Designing a minibinder against a GST N-terminal domain-containing protein

How can a small protein fit a surface that mixes oily side chains, charged groups and exposed backbone? That is the problem posed by this site on a GST N-terminal domain-containing protein from Peronosporaceae. The site consists largely of loops and strands, and any polar group that a binder covers there gives up water and needs a new partner.

The target sequence, which may be one domain of the protein: MSTPAPLPQLYIYDHCPFCCRARVALGLKQVKYDVLFLANHDEATPIALVGSKQAPILVPVGEKPFPESWDIVSYVDTHYGGAPILKEASGREDLGKWIDTAMPLLVTLYLPRFHAAPLPEFTLRESRDYFKAKKEKSFGSFSDNIAKSPELVAQVNQLLLQLEPMLHSNHSVNAELSYDDLDLFGRLRGLTLVKGVEWPAKVRAFLEFFSEAGDVPLYDNVVKI

The starting binder, 63 residues long: MNVHGIDIEFKGIVEGQEKIRNAILKQLFKAIFKGVSEEELEKKKEKLIKKYNVESITITYER

All structures and binding effects here are computed rather than measured, so they may be mistaken.

In the starting model, the binder's first helix sets F29, I32 and F33 against the target loops around P118 and P217, while its N22 meets target L36 and F37. On the binder's first strand, H4 and I6 form hydrogen bonds with target R128 and T123, respectively. Each round mutates the running best, which at first is this starting design.

Round 1. Does N2→Y render the binder less effective at binding the target? Prediction: Yes, less effective. Binder N2 lies in a loop and only grazes target A116 and P118, whereas the tyrosine rests against target V223. Such a nonpolar contact might seem useful, so the contacts do not explain the decline. The mutation is dropped.

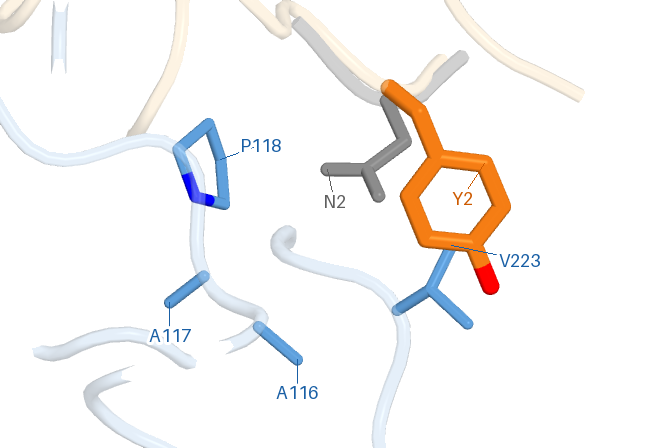
The N2→Y mutation beside target A116, A117, P118 and V223, with the old side chain in gray, the new one in orange and target residues in blue. Each close-up shows one of several predicted models, with close polar atoms joined by dashes; some don't hold up in repeat predictions, and the text doesn't count them.

Round 2. Should K45→I be avoided? Prediction: Yes, modelled binding drops. Position 45 sits on the binder's second helix, where neither side chain keeps contact with the target. Elsewhere, binder L25 gains a contact with target F37. The cost may lie within the binder, since a β-branched isoleucine generally suits a helix less well than lysine. K45 stays.

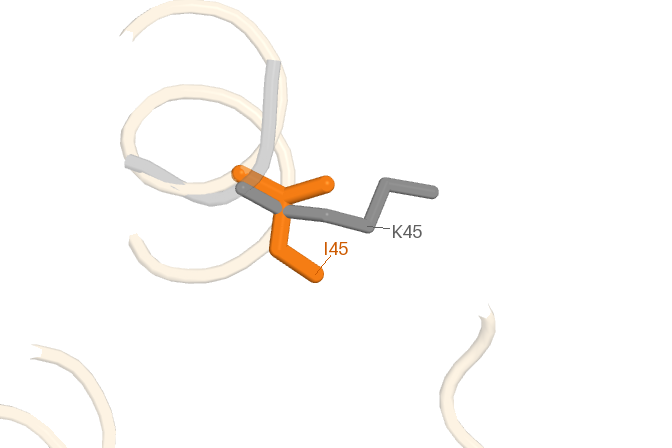
The K45→I mutation, with no target residue near enough to be drawn.

Round 3. Does N2→R/R63→D undermine what the running best already does well against the target? Prediction: Yes, it undermines it. Arginine at binder position 2 gives up the asparagine's faint contact with target A116 and P118. Position 63, at the binder's C-terminus, engages the target neither before nor after. These small differences offer no clear cause, and both mutations are discarded.

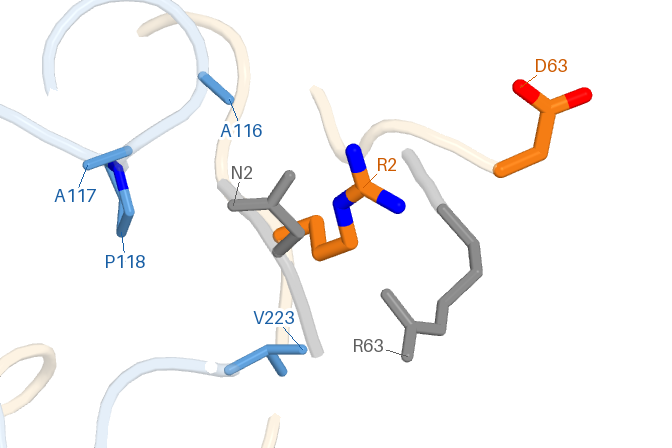
The N2→R/R63→D mutations, shown with target A116, A117, P118 and V223.

Round 4. Does K26→M/G35→A make the binder less effective? Prediction: Yes, far less effective. On the binder's first helix, K26 brushes target F37, while methionine leans on target V35 instead. In the loop after that helix, alanine presses on target N221, which glycine only skims, and the backbone hydrogen bond from binder K34 to N221 disappears. The added methyl group may crowd this turn, although its effect cannot be separated from the methionine's. Neither is kept.

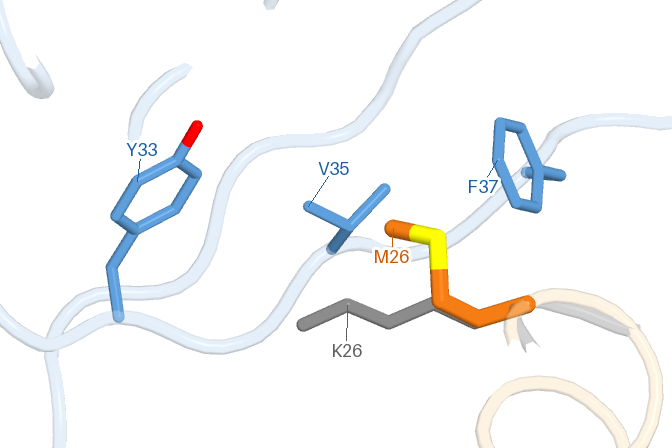
The K26→M mutation beside target Y33, V35 and F37.

Round 5. Should M1→N be avoided? Prediction: Not necessarily; it is about neutral. The binder's first residue stays at the fringe, lightly touching target V223 as methionine, and V223 and K224 as asparagine. The pose shifts, however. Binder G5 forms a backbone hydrogen bond with target A116, binder D7 makes a salt bridge with target R128, and binder I6 moves its packing from target T123 to P118. The rearrangement brings no clear advantage, so the running best stands.

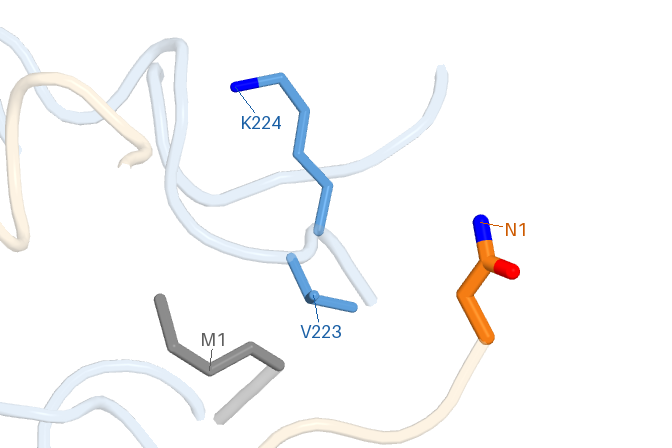
The M1→N mutation near target V223 and K224, with the old binder laid onto the new pose.

Round 6. Does F29→K undermine what the running best does well? Prediction: Yes, severely. F29, on the binder's first helix, nestles against target P118, L119, P120 and T123. With lysine there, the binder can no longer be placed reliably on the target. The likely reason is that this mostly nonpolar patch suits a broad ring and offers nothing to offset a buried charge. F29 stays.

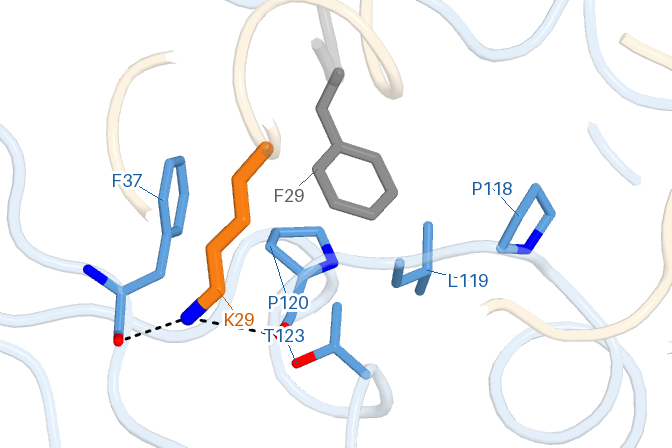
The F29→K mutation among target F37, P118, L119, P120 and T123.

Round 7. Does V3→D/K26→R leave the binder less effective? Prediction: No; about equally effective. Binder loop residue 3 loses its backbone hydrogen bond to target R128 and, as aspartate, merely brushes target H115, A116 and R125. Binder R26 lies against target V35 and F37, where lysine only grazes F37. The pose also shifts: binder M1 reaches target I146, binder G5 bonds to the backbone of target A116, and binder I6 trades packing at target T123 for P118. Gains and losses may cancel, and neither mutation is carried forward.

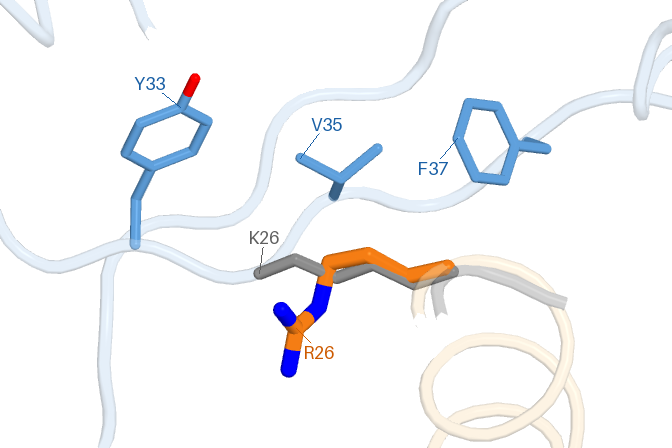
The K26→R mutation beside target Y33, V35 and F37.

Round 8. Should G35→H be avoided? Prediction: Yes, computed binding drops sharply. Binder G35 makes only glancing contact with target N221, yet histidine in this loop leaves the complex without a dependable pose. Together with round 4, this suggests that the turn has little room for a side chain, or needs a backbone shape that glycine adopts most easily. G35 is retained.

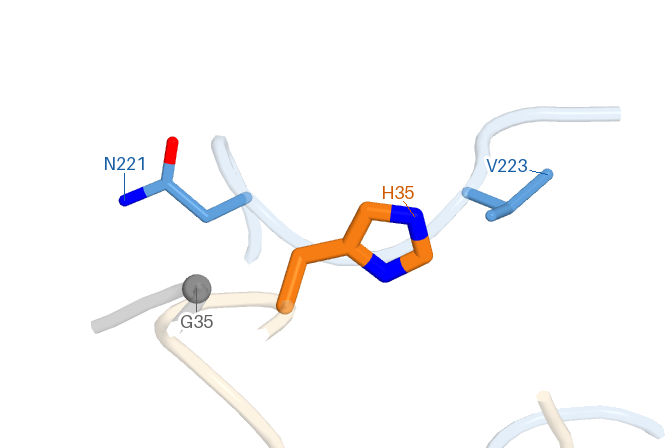
The G35→H mutation near target N221 and V223.

Round 9. Does K30→R/F33→Y undermine the strengths of the running best? Prediction: No, it builds on them. Both positions are on the binder's first helix. K30 has no lasting target contact, whereas arginine forms a salt bridge with target D215. Binder Y33 keeps the phenylalanine's contacts with target P217, Y219 and V222 and its backbone hydrogen bond to N221. It gives up packing against target D14 and L119 but adds a hydrogen bond to the backbone of P118. Either new polar pairing could help, and both mutations enter the new running best.

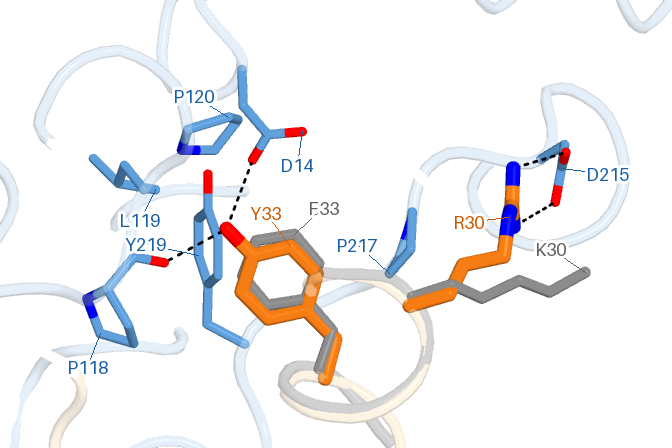
The K30→R/F33→Y mutations with target D14, P118, L119, P120, D215, P217 and Y219.

Round 10. Does H4→A/Y33→F render the binder less effective? Prediction: No; it does about as well. On the binder's first strand, alanine exchanges the histidine's contacts with target R128 for one with V223. Binder F33 loses the hydrogen bond to target P118 and regains D14 and L119. In a shifted pose, binder V3 and I6 settle on target P118 as binder I32 leaves it, V3 bonds to the backbone of target V223, and I6 lets go of target T123. This hints that the tyrosine hydroxyl is dispensable, though the second mutation clouds the comparison. The running best keeps H4 and Y33.

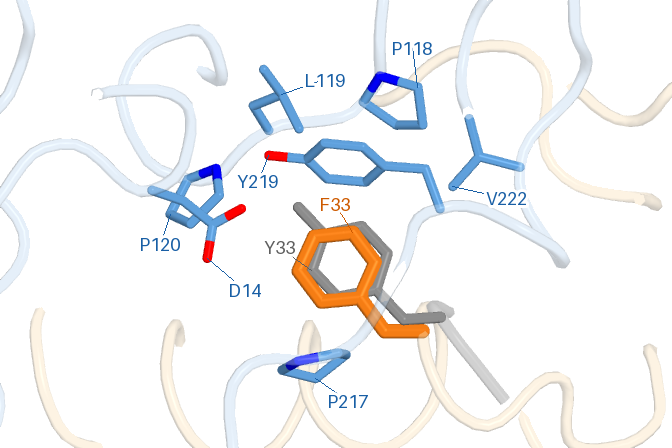
The Y33→F mutation among target D14, P118, L119, P120, P217, Y219 and V222.

Round 11. Is F29→D a mutation to avoid? Prediction: Yes, expected binding falls steeply. The binder loses the ring that covers target P118, L119, P120 and T123, and no trustworthy pose remains. Since both a positive and a negative residue fare badly here, the trouble is probably lost nonpolar surface and the burial of a charge of either sign. The mutation is rejected.

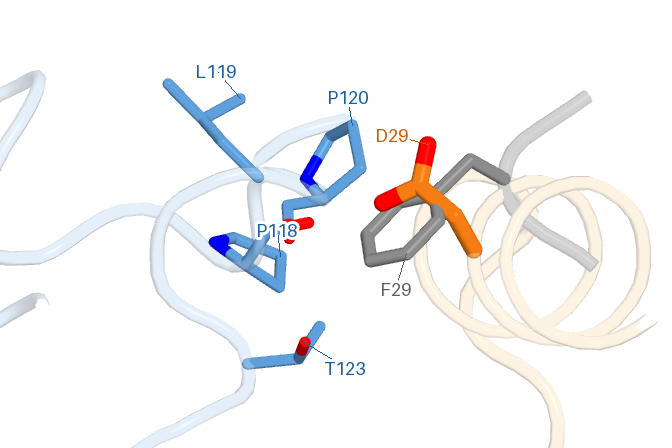
The F29→D mutation beside target P118, L119, P120 and T123.

Round 12. Does G16→L/F29→Y undermine what the running best already achieves? Prediction: Yes, by a wide margin. Binder loop position 16 has no stable target contact in either form. Binder Y29 still covers target P118, L119 and P120, and it forms hydrogen bonds with T123 and the L119 backbone. Binder R30 gains packing against target P217, while binder I6 loses its packing against T123. The contacts alone do not explain so large a fall. The hydroxyl may be costly to bury, or leucine may strain the binder's loop. Both mutations are dropped.

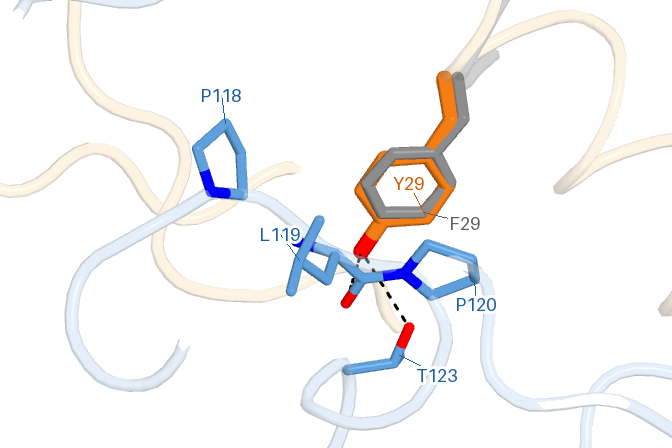
The F29→Y mutation beside target P118, L119, P120 and T123.

Round 13. Does I6→M/L25→Q make the binder less effective against the target? Prediction: Yes, less effective. On the binder's first strand, methionine preserves both the backbone hydrogen bond and the packing with target T123. On its first helix, L25 rests against target F37, whereas glutamine only skims F37, P120 and T123. Losing that hydrophobic contact is a plausible cause, although neither mutation is tested alone. The running best is unchanged.

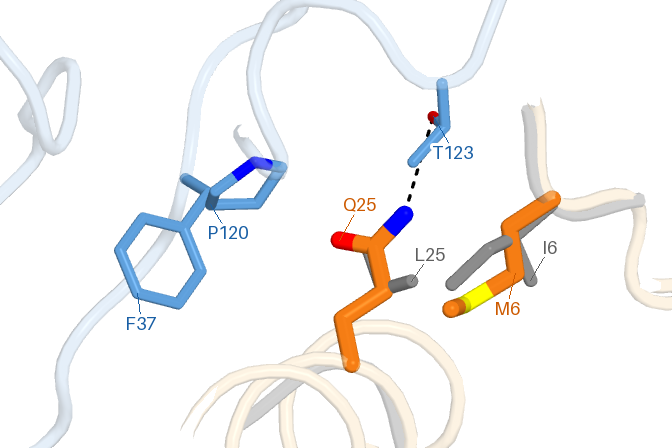
The I6→M/L25→Q mutations with target F37, P120 and T123.

Round 14. Should V3→Y be avoided? Prediction: Yes, modelled binding weakens. In the running best, binder loop residue V3 sits loosely by target P118 and R128. Tyrosine lies against P118 and makes a backbone hydrogen bond to R128. These closer contacts leave the decline unexplained, and V3 stays.

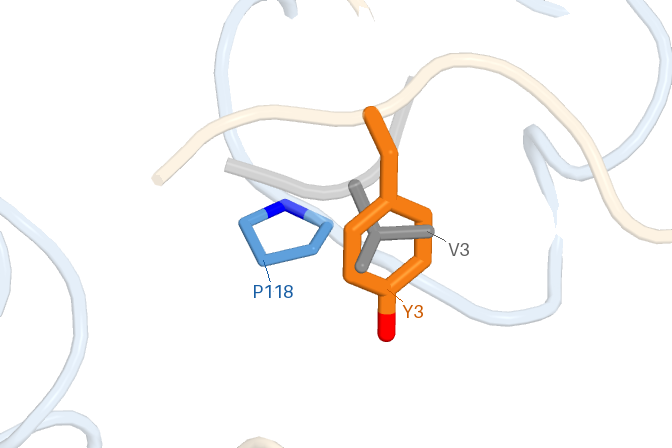
The V3→Y mutation next to target P118.

Round 15. Does N22→S undermine what the running best does well against the target? Prediction: No, it improves on it. On the binder's first helix, serine keeps the asparagine's contact with target L36 and its hydrogen bond to the F37 backbone. The gains appear nearby, where binder K19 meets target D34 and binder L25 reaches target P120 and T123. A shorter side chain making the same bond may let the helix settle closer. The mutation is kept.

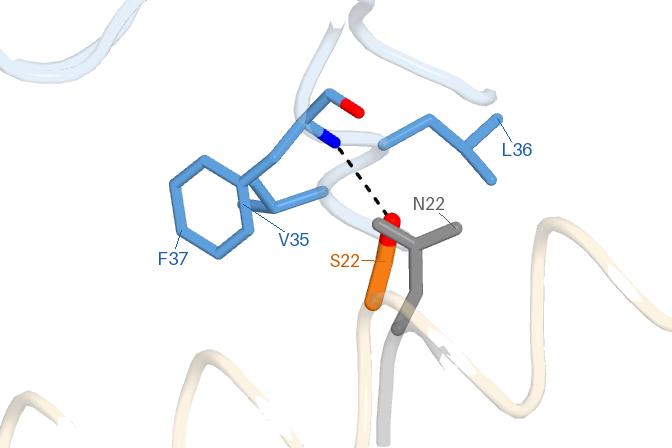
The N22→S mutation beside target V35, L36 and F37.

The overall best design carries N22→S/K30→R/F33→Y and is predicted to bind far better than the start. Its confidently modelled interface also includes a salt bridge from binder K19 to target D34, a hydrogen bond from binder R21 to target T123, and contact between binder K26 and target F37.

The final sequence: MNVHGIDIEFKGIVEGQEKIRSAILKQLFRAIYKGVSEEELEKKKEKLIKKYNVESITITYER

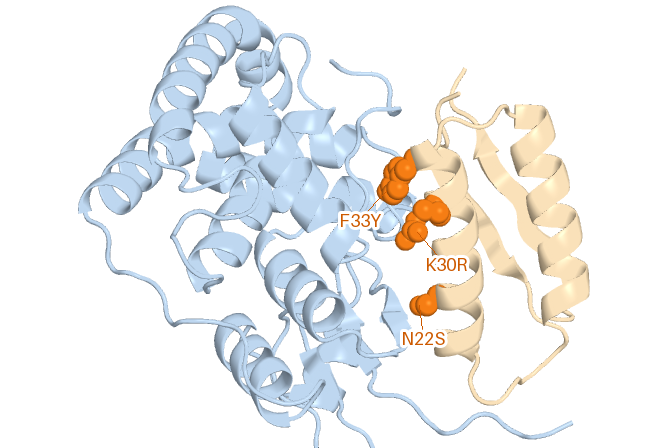
The whole final complex, with the target in pale blue, the binder in pale orange and the side chains that differ from the start as orange spheres.

What does this target want from a binder? The predictions favor a helix with a nonpolar center. That means phenylalanine at binder position 29 over target P118 to P120, leucine at 25 against target F37, and an aromatic ring at 33, tyrosine or perhaps equally phenylalanine, against target P217, Y219 and V222. Around this center they favor a small hydrogen-bonding residue at binder position 22 for the target F37 backbone, and probably arginine at 30 opposite target D215, though that mutation is never tested alone.

The predictions argue against a charge at binder position 29, against replacing the glycine at 35 and, less certainly, against a polar residue at 25. Tyrosine at 29 remains suspect despite its hydrogen bonds. No design mutated near the binder's N-terminus comes out ahead, even when it gains contacts, so a new contact there is by itself a poor guide to predicted binding.